# Substitutions in an antibody Fv against the toxin CcdB

The starting design is an antibody Fv of 225 residues, and it has no well-defined seat on its target, the bacterial toxin CcdB: the prediction cannot place it with confidence. Every structure and binding outcome described here is computed, and none is measured.

CcdB sequence: MAHLDVFRNPDATTASVIPYVVDVQSELLADLPTHVVIPLAYPEAIETPILRLNPKVGVGDTALVVLTQDMASVSNRLLRHPVANLSPQRDEILAALDFLFTGF

Starting Fv: VH: EVTLKESGPALVKPTQTLTLTCTFSGFSVSSGSFGVGWIRQPPGKALEWLANINAFDVISYNPSLKNRLTISKDTSKNQVVLTMTNMDPVDTATYYCARKRRFTFAVWGQGTMVTVSS VL: DIQMTQSPSSLSASVGDRVTITCLASEDIDGYLAWYQQKPGKAPKLLIYAASSLESGVPSRFSGSGSGTDYTLTISSLQPEDFATYYCQQYFSMYLTFGGGTKVEIK

Binder residues are marked VH or VL, and target residues are marked CcdB. Numbering runs sequentially along each chain and follows no antibody scheme. Each step is built on the best design so far, the incumbent, and is compared with it.

## Step 1: VL F92W

VL F92W scores below the starting design. The substitution enlarges an aromatic side chain in CDR-L3 from a phenyl ring to an indole. Extra bulk may be unwelcome here, but neither version docks reliably enough to reveal a cause. The phenylalanine stays.

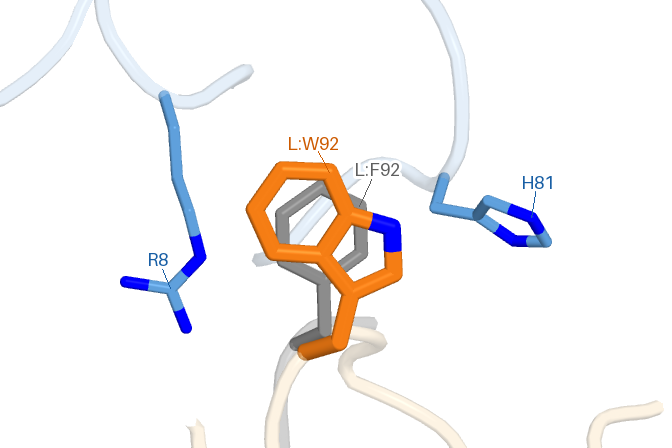
VL F92W with CcdB R8 and H81, showing the old side chain in gray, the new one in orange and target residues in blue. In every panel, a dashed line is a polar contact in that particular model; only those that persist from model to model count as bonds in the text.

## Step 2: VH N54S / VL Y91F

Together, VH N54S and VL Y91F are predicted to diminish binding. One shortens a polar side chain in CDR-H2, and the other removes a hydroxyl from CDR-L3. The placement remains uncertain and the two effects cannot be separated. Both are dropped.

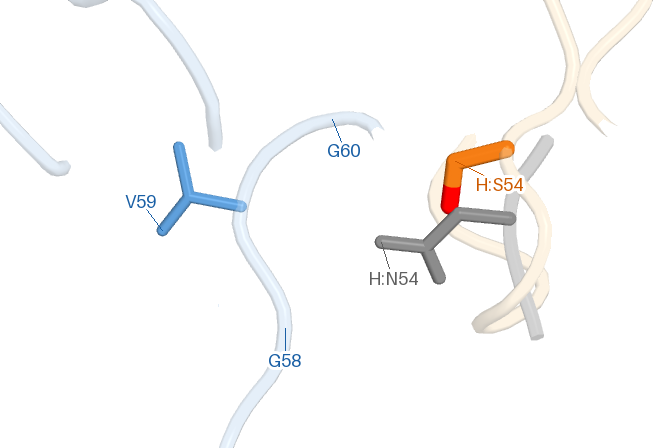
VH N54S with CcdB G58, V59 and G60.

## Step 3: VL E27L/Y32N

The CDR-L1 pair VL E27L/Y32N scores below the incumbent and is set aside. The loop gives up a negative charge and an aromatic ring at once, and there are no trustworthy contacts to say which matters.

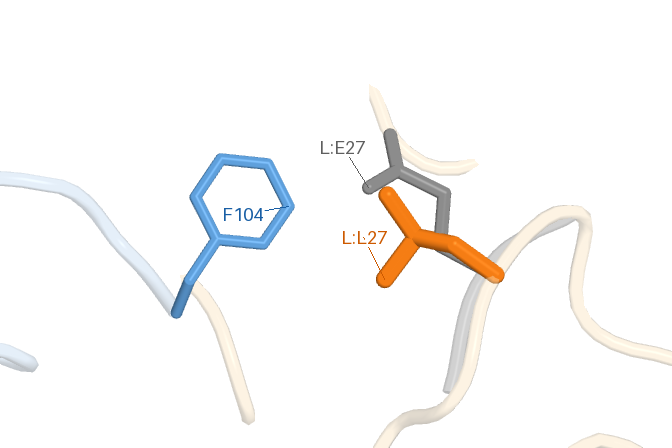
VL E27L with CcdB F104, the old binder superimposed on the new pose.

## Step 4: VL M94V

VL M94V is predicted to diminish binding. A short, branched valine has less reach than the flexible methionine it replaces in CDR-L3, although without a settled complex that explanation is only a guess. The starting design remains the incumbent.

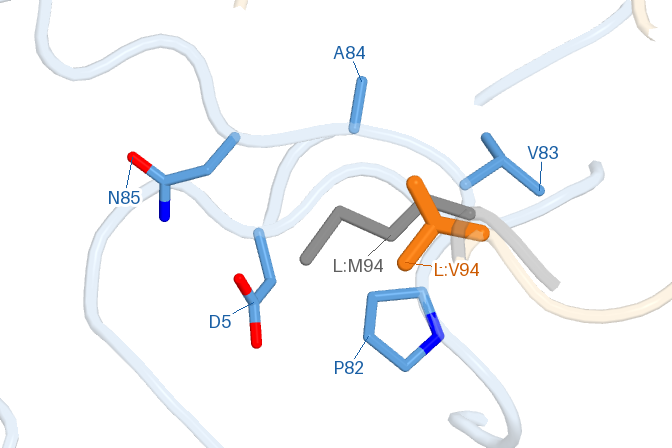
VL M94V with CcdB D5, P82, V83, A84 and N85.

## Step 5: VH G32E

VH G32E scores far above the starting design and becomes the incumbent. With glycine at this CDR-H1 position the Fv has no definite placement. With glutamate it has one, in which the new side chain lies against CcdB K56 and A63 and forms a salt bridge to the lysine. The charge pair plausibly fixes the register of the loop on the target's strands, and replacing a flexible glycine may also steady the loop itself.

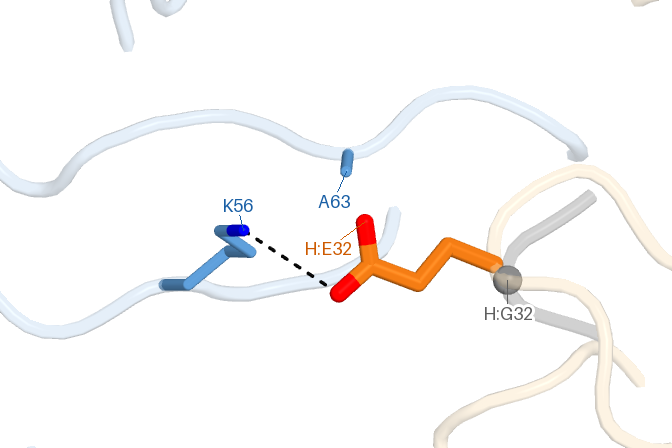
VH G32E with CcdB K56 and A63.

## Step 6: VH G35A

VH G35A is predicted to boost binding and is carried forward. The glycine, also in CDR-H1, makes no consistent contact with the target, whereas the alanine rests against CcdB D61. A single methyl group probably fills a small gap while restricting the backbone.

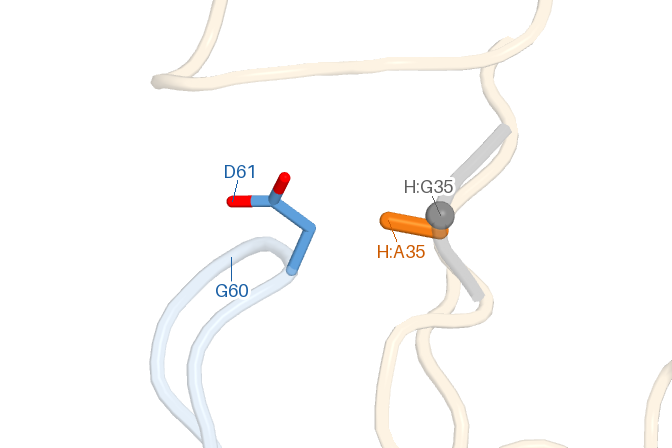
VH G35A with CcdB G60 and D61.

## Step 7: VL Y32E

VL Y32E scores about level with the incumbent. The CDR-L1 tyrosine lies against CcdB R8, and glutamate keeps that contact while adding a salt bridge. Elsewhere, the backbone of VL F92 gains a hydrogen bond to the same arginine, but VH F103 loses touch with CcdB V83. The gains and the loss may cancel, or the new charge pair may only repay the cost of shedding its water. The tyrosine is retained.

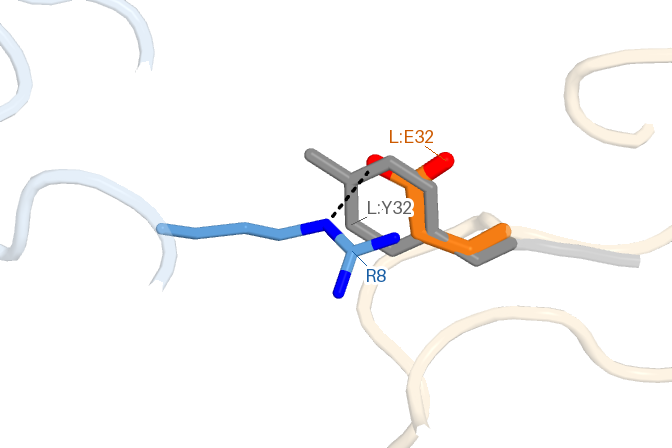
VL Y32E with CcdB R8.

## Step 8: VL F92A

With VL F92A, the design scores above the incumbent and replaces it. The phenylalanine sits against CcdB R8 and H81. Alanine gives up that packing and hydrogen bonds to the arginine through its backbone, while the neighbouring VL S93 loses its contact with the histidine.

Removing the ring probably lets CDR-L3 settle more comfortably, which would also fit the poorer result with tryptophan. The hydrogen bond alone may not explain the gain, since it also appears in step 7 with no net benefit.

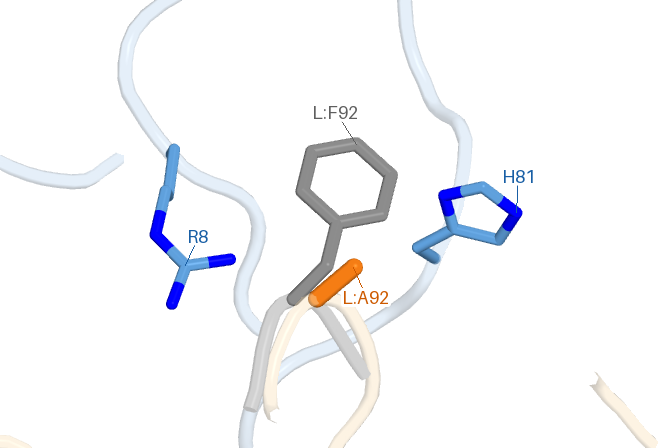
VL F92A with CcdB R8 and H81.

## Step 9: VH F56V

VH F56V is predicted to diminish binding, so the phenylalanine stays. Its ring extends from CDR-H2 across CcdB K56, V57, G58, A63 and Q89, of which valine reaches only the glycine and the glutamine. VH E32 also loses its packing against CcdB K56 and A63. A glycine in a strand leaves a flat stretch of exposed backbone that suits an aromatic face, and the ring appears both to cover that stretch and to support the nearby glutamate.

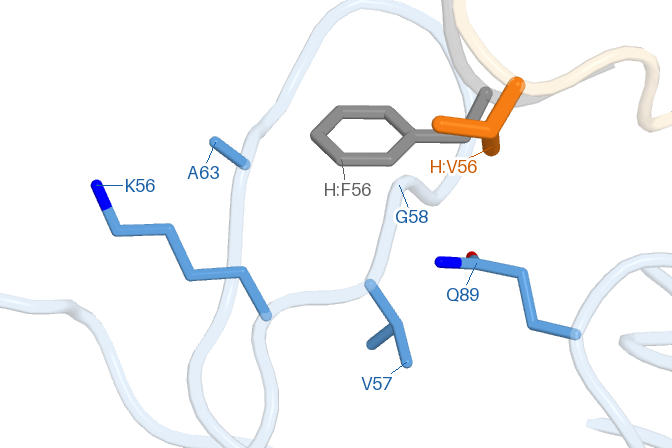
VH F56V with CcdB K56, V57, G58, A63 and Q89.

## Step 10: VH S33N/K100T

VH S33N/K100T scores above the incumbent, and both substitutions are kept. The two positions, in CDR-H1 and CDR-H3 respectively, only graze CcdB D61 before and after, and VH F103 loses a contact with CcdB Y20. These contacts do not explain the gain. An effect on loop shape is possible, but neither substitution can be credited alone.

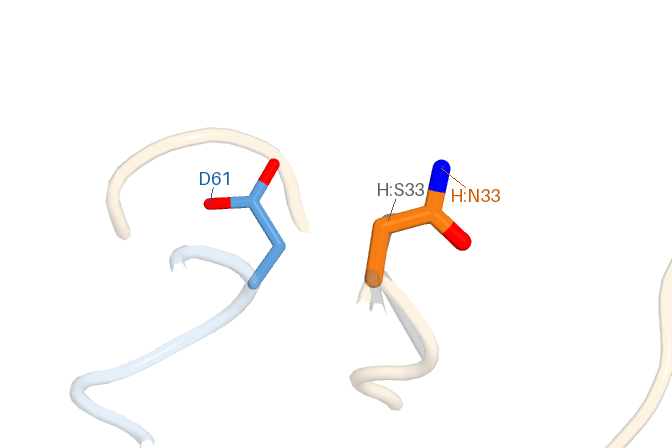
VH S33N with CcdB D61.

## Step 11: VH F56Y

Predicted binding is essentially unchanged by VH F56Y, which is not adopted. Tyrosine still covers CcdB K56, V57, G58 and Q89 and misses only CcdB A63. Set beside the valine result, this suggests that the broad ring is what counts, with the hydroxyl adding no net value.

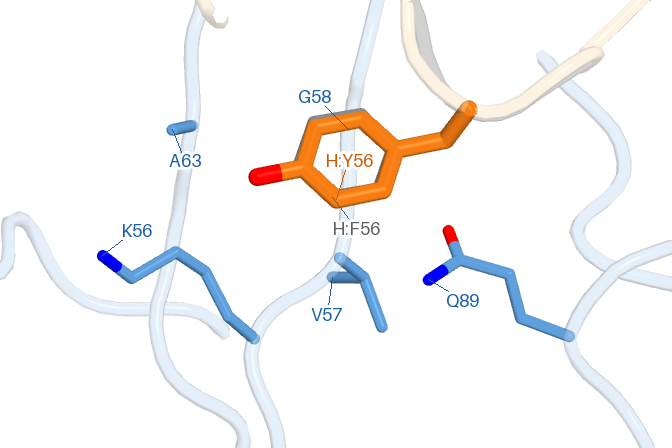
VH F56Y with CcdB K56, V57, G58, A63 and Q89.

## Step 12: VL E27H

VL E27H scores on a par with the incumbent. The CDR-L1 glutamate both leans on CcdB H81 and hydrogen bonds to it, while histidine keeps only the packing. The bond seems to be worth little, as is common where water can serve as an alternative partner. The incumbent stands.

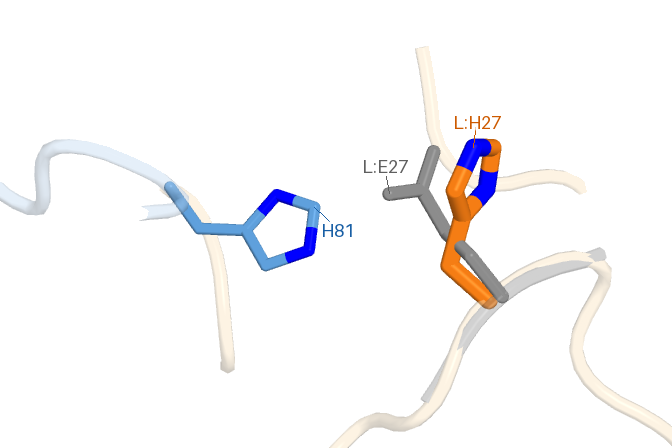
VL E27H with CcdB H81.

## Step 13: VL E27Y

VL E27Y is predicted neither to boost nor to diminish binding appreciably. Tyrosine stays against CcdB H81 without the glutamate's hydrogen bond. An aromatic ring can pair well with an imidazole, but here it brings no evident advantage, and the glutamate remains.

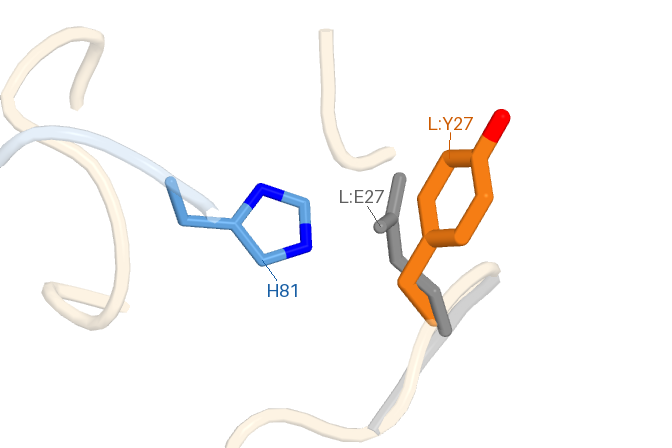
VL E27Y with CcdB H81.

## Step 14: VH R101F

VH R101F scores about the same as the incumbent and is not kept. An arginine near CcdB D61 might suggest a salt bridge, yet this CDR-H3 residue only brushes the aspartate, as does the phenylalanine. Tolerance of so large a chemical change implies that the side chain contributes little to the interface.

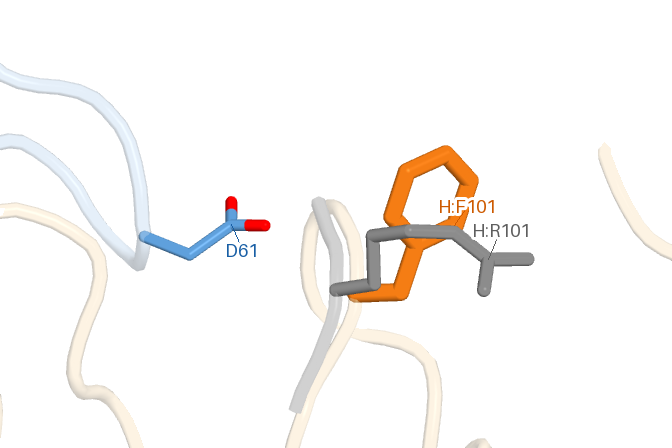
VH R101F with CcdB D61.

## Step 15: VL E27L

On its own, VL E27L leaves predicted binding much where it is, and the incumbent holds. Leucine loses the hydrogen bond to CcdB H81 and most of the packing, so even the packing looks dispensable. This points toward VL Y32N as the liability in step 3, though only tentatively, because that pair sits in a different background with no reliable placement.

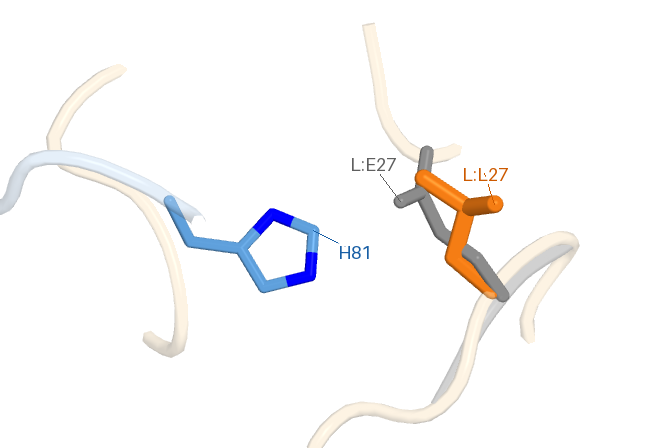
VL E27L with CcdB H81.

## Step 16: VL A92S

VL A92S scores level with the incumbent. Serine preserves the backbone hydrogen bond to CcdB R8 and adds a hydrogen bond to CcdB H81. Once more, a polar link to this histidine makes no clear difference, and small size seems to be the useful property that alanine and serine share. Alanine is retained.

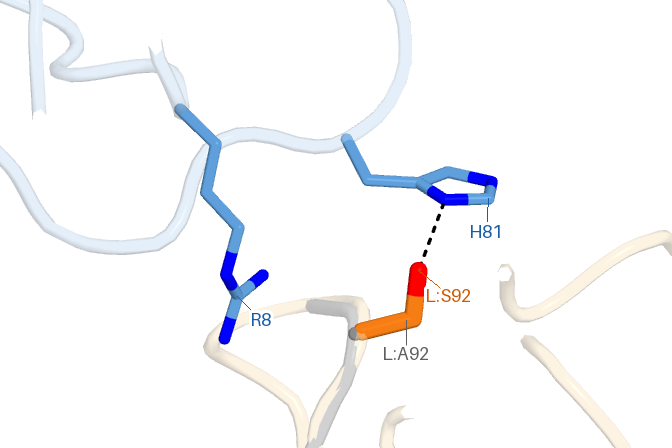
VL A92S with CcdB R8 and H81.

## Step 17: VL Y91D

VL Y91D has little effect on predicted binding and is not carried forward. Both residues hydrogen bond to CcdB R8 through the CDR-L3 backbone, and aspartate adds a salt bridge. As with VL Y32E, pairing an acid with this arginine yields no net gain, perhaps because desolvation and the loss of a ring offset the attraction.

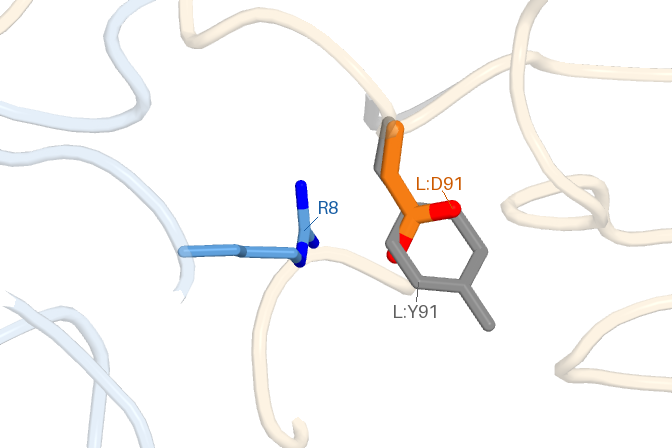
VL Y91D with CcdB R8.

## The final design: VH G32E/S33N/G35A/K100T with VL F92A

The best design of the series is the incumbent from step 10. It scores far above the start, and its interface is predicted with confidence.

Final Fv: VH: EVTLKESGPALVKPTQTLTLTCTFSGFSVSSENFAVGWIRQPPGKALEWLANINAFDVISYNPSLKNRLTISKDTSKNQVVLTMTNMDPVDTATYYCARTRRFTFAVWGQGTMVTVSS VL: DIQMTQSPSSLSASVGDRVTITCLASEDIDGYLAWYQQKPGKAPKLLIYAASSLESGVPSRFSGSGSGTDYTLTISSLQPEDFATYYCQQYASMYLTFGGGTKVEIK

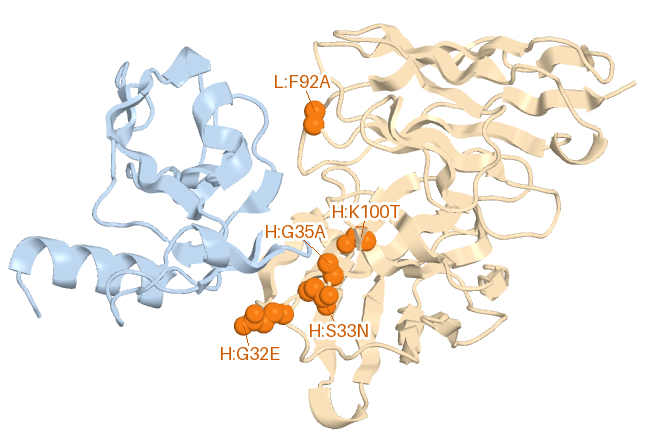
The whole final complex, with CcdB in pale blue, the Fv in pale orange and the side chains that differ from the start as orange spheres.

## What CcdB wants from a binder

The predictions favor a VH domain anchored on the CcdB strands and turn running from K56 to A63. The clearest preferences are glutamate at VH 32, paired with CcdB K56, and an aromatic ring at VH 56 lying across CcdB G58 and its neighbours. Phenylalanine and tyrosine both serve there. Alanine is favored over glycine at VH 35, next to CcdB D61, and VH N33 and T100 are favored as a pair.

Other VH residues complete this part of the modelled interface, although none is varied alone. VH N54 hydrogen bonds to the backbone of CcdB G58 and G60, the backbone of VH R102 bonds to CcdB D61, and VH F103 covers CcdB V59, G60 and V83.

On the VL side, the predictions favor a small residue, alanine or serine, at VL 92. CcdB R8 is then held by the backbone of VL 91 and 92, with VL Y32 alongside. VL M94 lies along CcdB P82, V83 and A84 and makes a main-chain hydrogen bond with the proline, which may explain why methionine is preferred to valine in the starting design. VL I2 and E27 meet CcdB H81, but VL 27 accepts varied side chains, and VH 101 likewise tolerates a very different one.

The substitutions to avoid, on these predictions, are a return to glycine at VH 32 or 35, valine at VH 56 or VL 94, and a bulky ring at VL 92. Extra salt bridges to CcdB R8 and an extra hydrogen bond to CcdB H81 are tolerated, but they bring no predicted gain in binding.